Nanobody design against an isochorismatase-like protein

Target, the isochorismatase-like domain-containing protein from Desulfitibacter: MIIVNCINKYFDLNGEKYLGNNCQQVIRNIREKLIIARKVGNPVIYVNDGMPQPKTKRQKFNNAVKEELELLAGESVIYTDTISSFYNTSLEMELDRKNINEIILVGAHTNTTIFFTAVEARIRGLSVIAFEECIISNDKIAHAVFINQMVKNHGIEVF

Starting nanobody, numbered sequentially along its chain: QVQLQESGGGLVEAGGSLRLSCLGSGLISRIIRTGWFRQAPGKEREFVASILIFGPRTNYADSVKGRFTISRDNAKNTVYLQMSSLKPEDTAVYYCAGRVGRGRYVWGQGTQVTVSS

The predicted pose of the binder on its target:
């Protein structure tokens, strides 16, 4: 299970790029899936576009993972500065090392990091699953359009 | 790797019920989707049902909808197929399958189900 940008910047009311009122329901939906993934031992990887070593209180808050999705010991955190979770990261190596051939993508944003990560995973021969209730964008039209593109043109299963 | 073991097959009269079990072992934690396929003599293997580790995400072949129920016990790494209102045309070898990629499966050895008229 790959948890993308579920950090306070986007998902907390006080976050600097808060995605809106649906964030709390999306976090609850992700948490329900995360609990199940942990129970069955499916590997959990976090991908964040934030600072690896934030300095100020404000930076520490914005870059922290949403409390409801708190990391467990042994779960990986990957930092990215692009809309691709694979570009210049250890993600491909970690997926290979963990024998992962099918990924579950949750988080933000449907039309950027979720979409590009899903497409690049498909290019790498991975199966990709997403859940419409576990992905979000600040642009509701783009959310619908990019889900349609994932399903119709990229062989991504969105439930 | 992943190993799947089916059980619960047998002979049953038409209108009867059976419960198949599929026990997963090895790297079963990498399997998000498990399902059942069946193969009658002289026919191709056909999809029956599937379930995600998230429970309520099920899918059924039209021929078994309303008669068969797939379920999962995550604590036991076991997937079940409850078969009810069985018909002679349900006679087949039933295979448990774990999806390991798009169009790629790990298969159990199969269990025979025979429905007599």
């Amino acid at each position: 299970m790959i948890i993308v940008n579920c950090i306070n910047k986007y998902f907390d009311l006080n976050g600097e790029k808060y995605l809106g009122n649906n964030c709390q329901q999306v976090i609850r939906n992700i948490r329900e899936k995360l609990i199940i993934a942990r129970k069955v031992g499916n590997p959990v990887i976090y991908v964040n576009d934030g600072m690896p070593q934030p300095k100020t209180k404000r930076q520490k808050f914005n870059n922290a993972v949403k409390e409801e999705l708190e990391l467990l010991a042994g779960e990986s955190v990957i930092y990215t500065d692009t809309i691709s979770s694979f570009y210049n990261t250890s993600l491909e190596m970690e997926l290979d090392r963990k024998n992962i051939n099918e990924i579950i993508l949750v988080g933000a944003h449907t039309n950027t990091t979720i979409f590009f990560t899903a497409v690049e995973a498909r290019i790498r021969g991975l199966s990709v699953i997403a859940f419409e209730e576990c992905i979000i964008s600040n642009d509701k039209i783009a959310h619908a359009v990019f889900i349609n593109q994932m399903v119709k043109n990229h062989g991504i299963e969105v439930f | 790797q992943v190993q799947l073991q089916e059980s619960g097959g047998g002979l049953v009269e038409a209108g009867g019920s059976l419960r198949l079990s599929c026990l997963g072992s090895g790297l079963i934690s990498r399997i998000i989707r498990t399902g059942w396929f069946r193969q009658a003599p002289g026919k191709e293997r056909e999809f029956v049902a599937s379930i995600l580790i998230f429970g309520p995400r099920t899918n059924y072949a039209d021929s078994v909808k309303g008669r068969f129920t797939i379920s999962r016990d995550n604590a036991k790494n076991t997937v079940y197929l409850q078969m009810s209102s069985l018909k002679p045309e349900d006679t087949a070898v039933y295979y448990c399958a774990g999806r390991v990629g798009r169009g790629r499966y790990v298969w159990g050895q199969g269990t025979q189900v025979t429905v007599s008229s």

All structures and outcomes here are computed predictions, and none has been tested by experiment.

1. Problem: Binder Ser29, in CDR1, rests on target Gly41 and forms a backbone hydrogen bond with Asn42. Binder Arg99, in CDR3, forms salt bridges with target Glu102 and Glu157 and a hydrogen bond with Ser127. What follows from p.Ser29Thr with p.Arg99Glu? Solution: Predicted binding is far weaker, and the starting design remains the reference. The mutant cannot be placed reliably on the target. A negative charge facing glutamates is a likely cause, although the replacements are not tested separately.

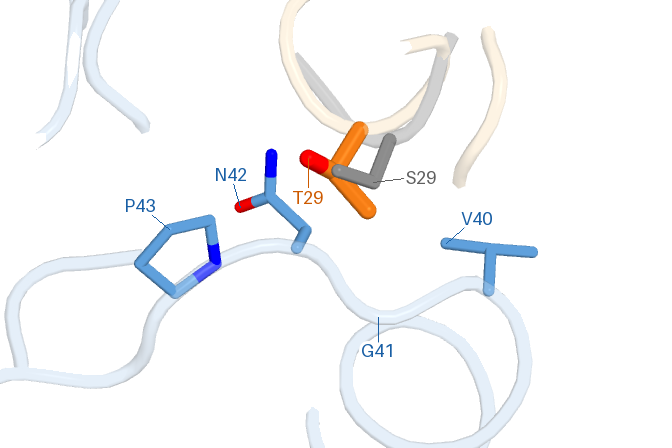
Binder p.Ser29Thr, overlaid on the starting pose near target Val40, Gly41, Asn42 and Pro43, with the old side chain gray, the new one orange and target residues blue. These views use one predicted model apiece and draw its polar contacts as dashes; the text goes by what most predictions agree on, which may be fewer bonds.

2. Problem: In CDR3, binder Arg102 lies against the similarly charged target Arg122 and makes a backbone hydrogen bond with Ser127. How does p.Arg102Thr compare? Solution: Computed binding is essentially unchanged, so the reference stands. Threonine keeps the backbone bond and adds hydrogen bonds to target Arg122 and Ser127. The tidier chemistry brings no net gain, perhaps because it gives up arginine's broader contact.

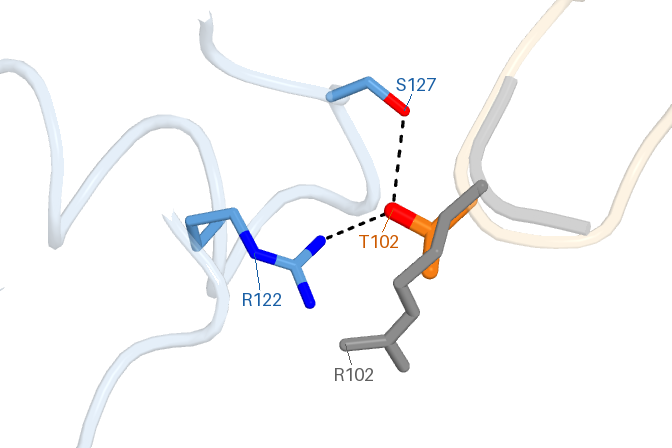
Binder p.Arg102Thr beside target Arg122 and Ser127.

3. Problem: Binder Leu52, in CDR2, nestles against target Phe131 and Phe159, while binder Arg104, in CDR3, only grazes target Asn101 and Gly125. What do p.Leu52Ala and p.Arg104Ile do together? Solution: The mutant underperforms severely in silico and is dropped. No dependable binding arrangement emerges. Alanine may be too short to cover the aromatic rings, but the other replacement could also contribute.

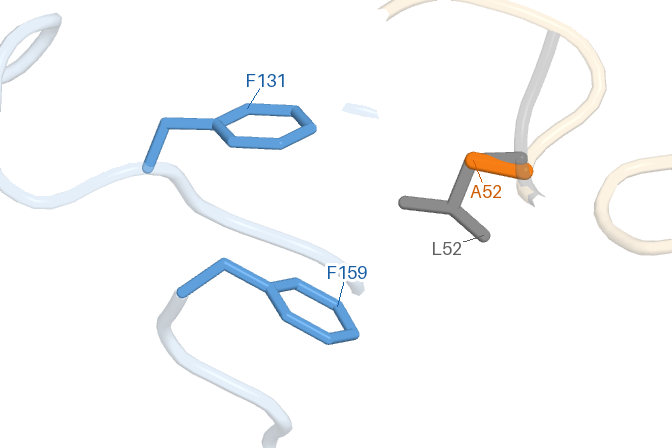
Binder p.Leu52Ala, overlaid on the starting pose near target Phe131 and Phe159.

4. Problem: Binder Ser29 meets target Gly41 and Asn42, and binder Gly101, in CDR3, just brushes target Ser127. What is the effect of p.Ser29Gly with p.Gly101Asp? Solution: The pair is expected to enhance affinity, and this mutant becomes the reference. Gly29 keeps only the backbone bond to target Asn42, and Asp101 lightly touches target Asn101 and Ser127. Binder Ile53 gains target Val40, while binder Arg57 draws away from target Lys33 and Phe131, and binder Arg99 loses its bond to target Ser127. Glycine may let the loop settle differently, though this mutant alone cannot assign credit.

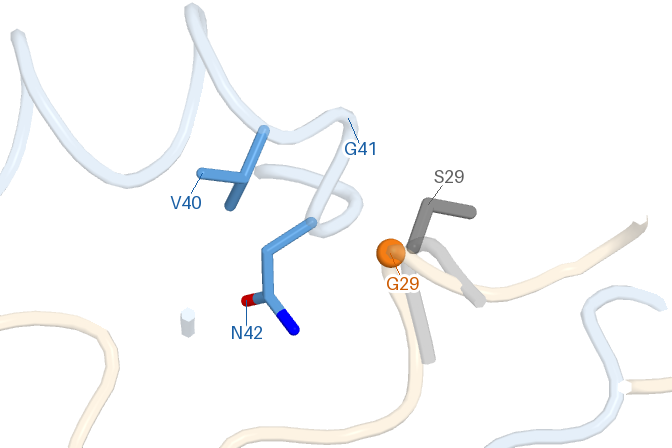
Binder p.Ser29Gly beside target Val40, Gly41 and Asn42.

5. Problem: Binder Leu52 sits against target Phe131 and Phe159, on the target's strands. How does an aromatic side chain fare there, in p.Leu52Phe? Solution: Computed binding goes down, and leucine stays. Phe52 touches the same rings, but binder Ile53 loses target Val40 and binder Phe54 picks up target Met1. The bulky, rigid ring probably nudges the rest of CDR2 out of position.

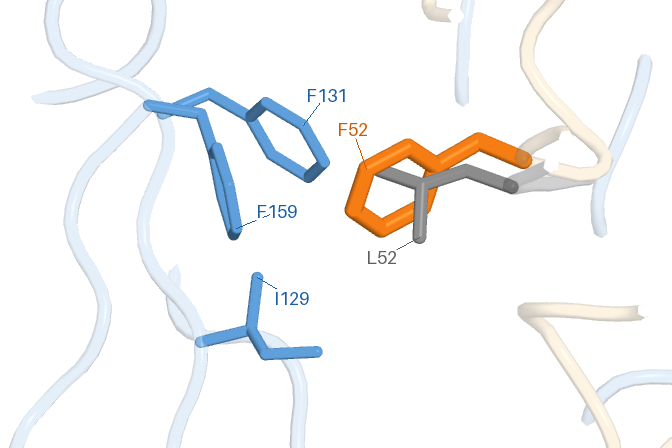
Binder p.Leu52Phe among target Ile129, Phe131 and Phe159.

6. Problem: Binder Ile32, in CDR1, lies over target Glu102, Ile104 and Ile129. Binder Ile53, in CDR2, leans on Ile36 and Val40 of a target helix. What comes of p.Ile32Leu with p.Ile53Val? Solution: The predicted effect is negative, and neither replacement is kept. Leu32 retains the same partners, but Val53 no longer reaches target Ile36. Binder Phe54 gains contact with target Ala37 and a backbone hydrogen bond with Lys33. The lost hydrophobic contact is a plausible cost.

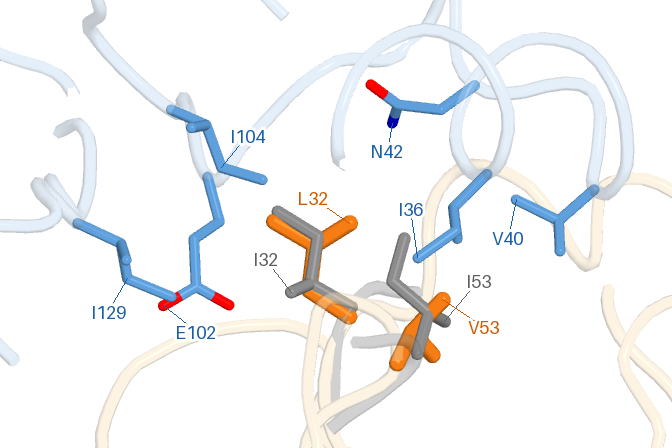
Binder p.Ile32Leu and p.Ile53Val near target Ile36, Val40, Asn42, Glu102, Ile104 and Ile129.

7. Problem: With binder Ile53 still spanning target Ile36 and Val40 in the reference, what does p.Ile53Val do alone? Solution: It is expected to reduce affinity sharply and is set aside. Valine again misses target Ile36, and binder Phe54 makes new contacts with target Lys33, Ala37 and Asn42. Isoleucine's extra carbon seems important for seating CDR2 on the helix. The contacts do not explain why the loss is milder when Leu32 is present.

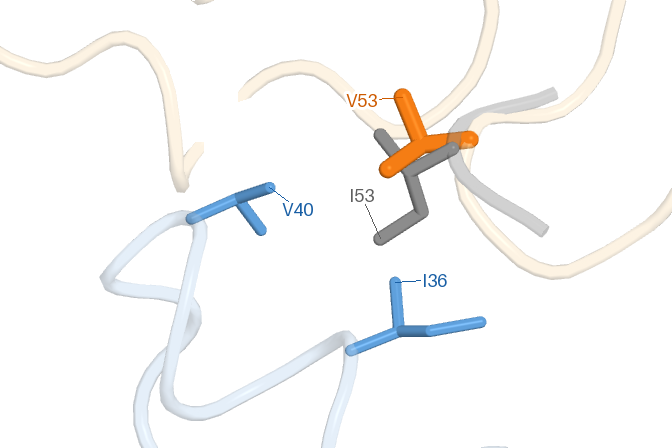
Binder p.Ile53Val facing target Ile36 and Val40.

8. Problem: Binder Leu52 covers target Phe131 and Phe159 with a branched side chain. What happens with the unbranched one of p.Leu52Met? Solution: Predicted binding is stronger, making this the new reference. Methionine keeps both rings and extends to target Ile129. Binder Arg57 regains target Phe131, while binder Ile32 slips off target Glu102. A long, flexible chain can probably follow this hydrophobic surface without the crowding that phenylalanine seems to cause.

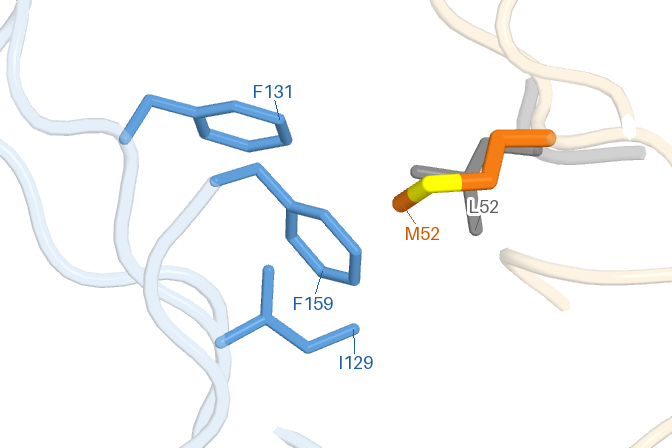
Binder p.Leu52Met against target Ile129, Phe131 and Phe159.

9. Problem: Binder Arg30, in CDR1, rests on target Pro43 and donates a hydrogen bond to the backbone of Lys98. Binder Asp101 only skims target Asn101 and Ser127. How do p.Arg30Asn and p.Asp101Ser fare together? Solution: The mutant outperforms the reference in silico, and both replacements are carried forward. Asn30 gives up target Pro43 but hydrogen bonds to the backbone of both Lys98 and Asn99. Ser101 settles against target Asn101, and binder Ile32 recovers target Glu102. Compact polar groups may suit these target loops, but either replacement could account for the gain.

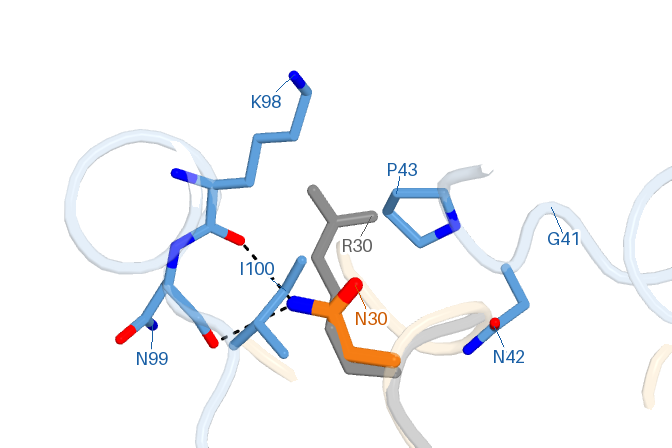
Binder p.Arg30Asn near target Gly41, Asn42, Pro43, Lys98, Asn99 and Ile100.

10. Problem: Binder Arg33, in CDR1, forms a salt bridge with target Glu157. What is the result of removing its side chain with p.Arg33Gly? Solution: Computed binding drops, so arginine is retained. Gly33 has no lasting contact with the target. Binder Arg102 shifts toward target Glu157 and away from Arg122 and Gly155. The shift apparently cannot make up for an empty position, and glycine may also loosen the loop.

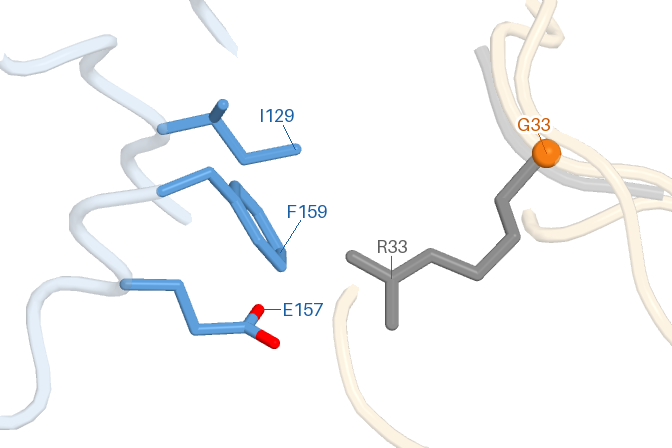
Binder p.Arg33Gly near target Ile129, Glu157 and Phe159.

11. Problem: Binder Gly29 holds target Asn42 through a backbone hydrogen bond. What does restoring the starting residue, p.Gly29Ser, do? Solution: The mutant underperforms in silico, and glycine stays. Serine keeps the bond and touches target Gly41 again, so added contact does not guarantee a gain. This isolated replacement suggests that glycine helped in mutant 4, possibly by allowing a backbone shape that a side chain hinders.

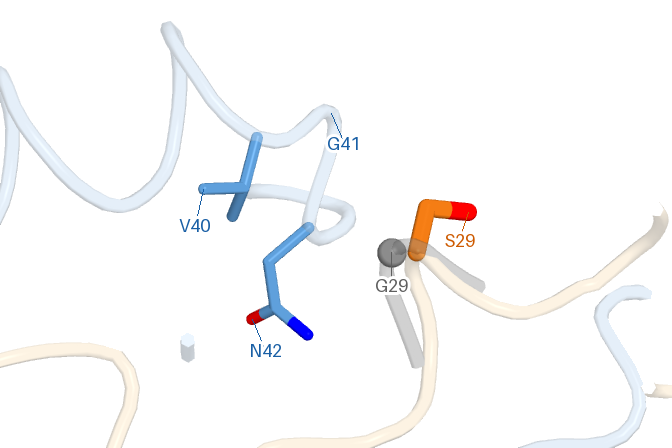
Binder p.Gly29Ser next to target Val40, Gly41 and Asn42.

12. Problem: Binder Val100, in CDR3, sits against target Asn101. How does the polar replacement p.Val100Gln compare? Solution: The predicted effect is neutral, and the reference is unchanged. Glutamine makes only glancing contact with target Asn101 and Glu102. Valine's closer fit therefore seems to contribute little.

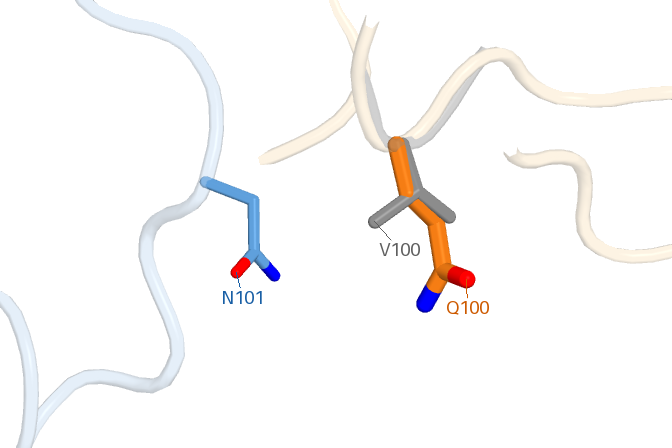
Binder p.Val100Gln beside target Asn101.

13. Problem: Binder Ile32 fits against target Glu102, Ile104 and Ile129, and binder Arg104 scarcely reaches target Asn101. What follows from p.Ile32Phe with p.Arg104Gly? Solution: Predicted binding is weaker, and the mutant is not kept. Phe32 adds target Asn42 and Ile103 to its partners, while Gly104 has no consistent contact. Binder Ile53 loses target Val40, and binder Ser101 loses target Asn101. The ring may wedge neighboring loops away, though the glycine could equally unsettle CDR3.

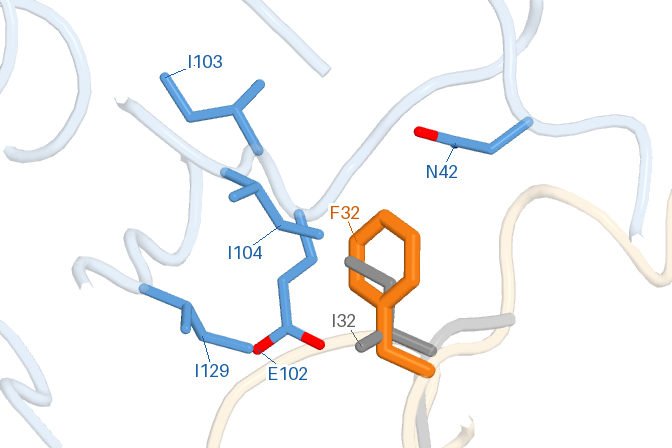
Binder p.Ile32Phe among target Asn42, Glu102, Ile103, Ile104 and Ile129.

14. Problem: Binder Arg33 pairs with target Glu157. Binder Arg102 lies near target Arg122, makes a backbone hydrogen bond with Ser127, and rests on Gly155, bonding to its backbone. What do p.Arg33Tyr and p.Arg102Asn do together? Solution: Computed binding holds about level, leaving the reference in place. Tyr33 trades the salt bridge for contact with target Ile129, and Asn102 keeps just the backbone bond to target Ser127. Tyrosine may fill space that glycine left empty, or losing the repulsion from target Arg122 may offset a cost.

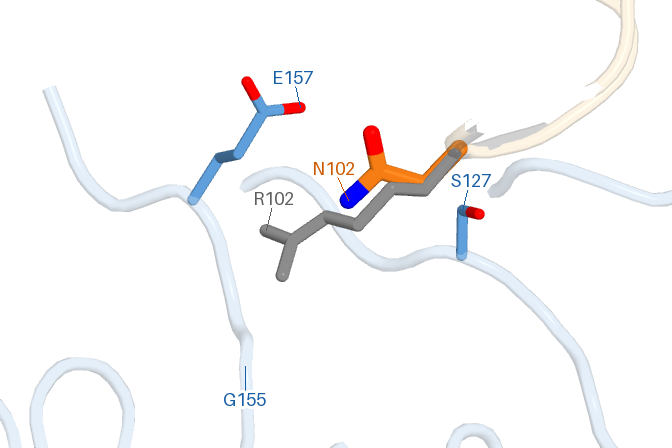
Binder p.Arg102Asn near target Ser127, Gly155 and Glu157.

15. Problem: Binder Ile32 covers target Glu102, Ile104 and Ile129, and binder Arg99 bridges to target Glu102 and Glu157. What is the effect of p.Ile32Pro with p.Arg99Leu? Solution: The predicted effect is strongly negative, and both replacements are discarded. The nanobody has no credible modelled position on the target. Leucine cannot form salt bridges, and proline may distort CDR1. Both mutants lacking Arg99 fare very poorly, which suggests it matters, although each carries another replacement.

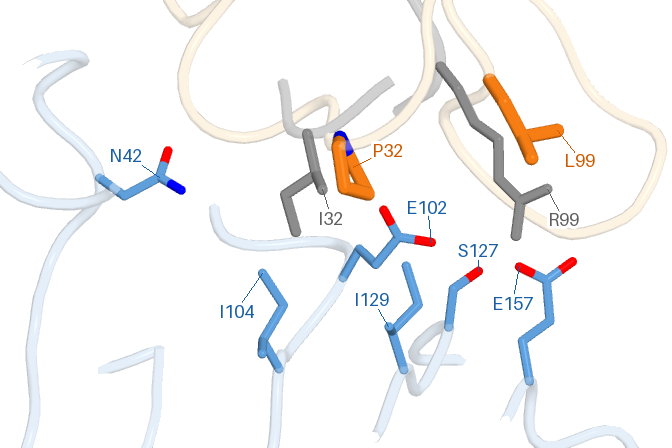
Binder p.Ile32Pro and p.Arg99Leu with target Asn42, Glu102, Ile104, Ser127, Ile129 and Glu157.

16. Problem: Binder Arg57, in CDR2, touches target Phe131 and forms a salt bridge with Glu133, but also sits near the target's positive Lys33. What comes of p.Arg57His? Solution: Predicted affinity hardly moves, so the reference keeps arginine. Histidine lies against target Phe131 and Phe159, with neither charge interaction. Ring contact and relief from repulsion plausibly balance the lost salt bridge.

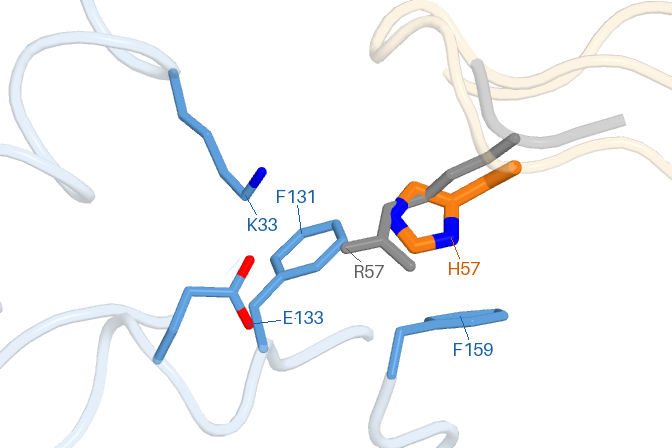
Binder p.Arg57His near target Lys33, Phe131, Glu133 and Phe159.

17. Problem: Binder Gly29 bonds to target Asn42 through the backbone, and binder Phe54, in CDR2, sits among target Lys33, Ile36, Ile104 and Phe131. How do p.Gly29Tyr and p.Phe54Ile fare? Solution: Computed binding goes down steeply, and the reference stands. Tyr29 keeps the bond and touches target Gly41. Ile54 retains target Lys33 and Ile104 but exchanges Ile36 and Phe131 for Ala37 and Asn42. Binder Ile32, Ile53 and Arg102 lose contact with target Ile129, Ile36 and Gly155, respectively. Isoleucine probably fills the hollow between helix and strands poorly, but even serine is unfavorable at binder position 29, so tyrosine may share the blame.

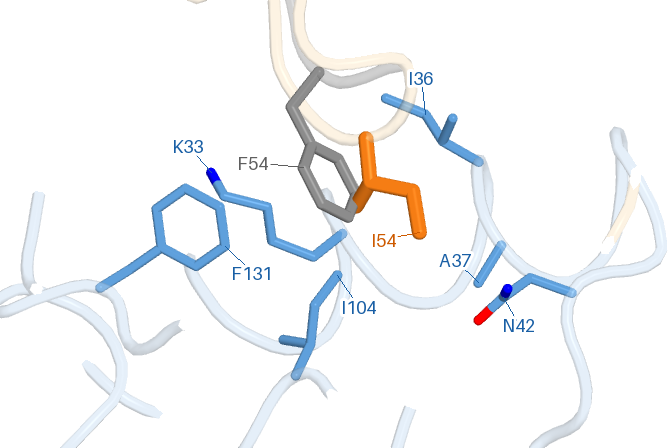
Binder p.Phe54Ile among target Lys33, Ile36, Ala37, Asn42, Ile104 and Phe131.

The best design overall is mutant 9, carrying p.Ser29Gly, p.Arg30Asn, p.Leu52Met and p.Gly101Ser. Its interface is modelled with confidence, and its predicted binding is far stronger than that of the starting nanobody.

Final sequence: QVQLQESGGGLVEAGGSLRLSCLGSGLIGNIIRTGWFRQAPGKEREFVASIMIFGPRTNYADSVKGRFTISRDNAKNTVYLQMSSLKPEDTAVYYCAGRVSRGRYVWGQGTQVTVSS

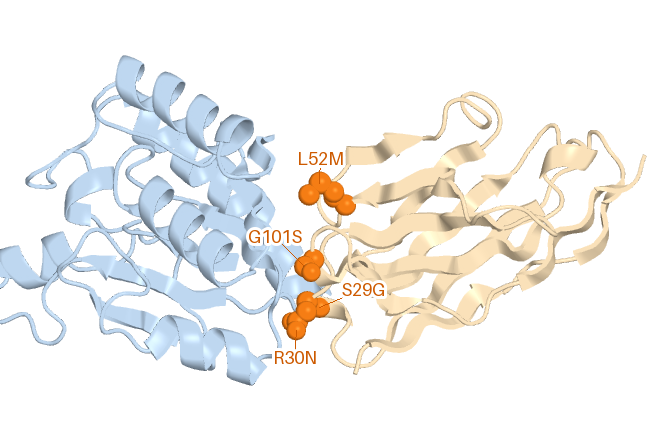
The whole final complex, with the target pale blue, the binder pale orange and side chains that differ from the start shown as orange spheres.

The predictions favor a binder that closely follows the hydrophobic surface formed by target Ile36, Val40, Ile104, Ile129, Phe131 and Phe159. On the binder, that means flexible methionine at 52 and full-length isoleucine at 53. Ile32 and Phe54 also look worth keeping, although they are only replaced in combination. Beside this surface, target Glu102 and Glu157 appear to want a positive partner, supplied by binder Arg99. Binder position 33 seems to need a substantial side chain, either arginine or possibly tyrosine.

Along the target loops, the predictions favor glycine at binder position 29 and the small polar pair Asn30 and Ser101. Binder positions 57, 100 and 102 tolerate the alternatives tried. The replacements to avoid are those that shorten the hydrophobic side chains of CDR2, put a rigid ring at 52, add a side chain at 29, empty position 33 or take the positive charge from 99.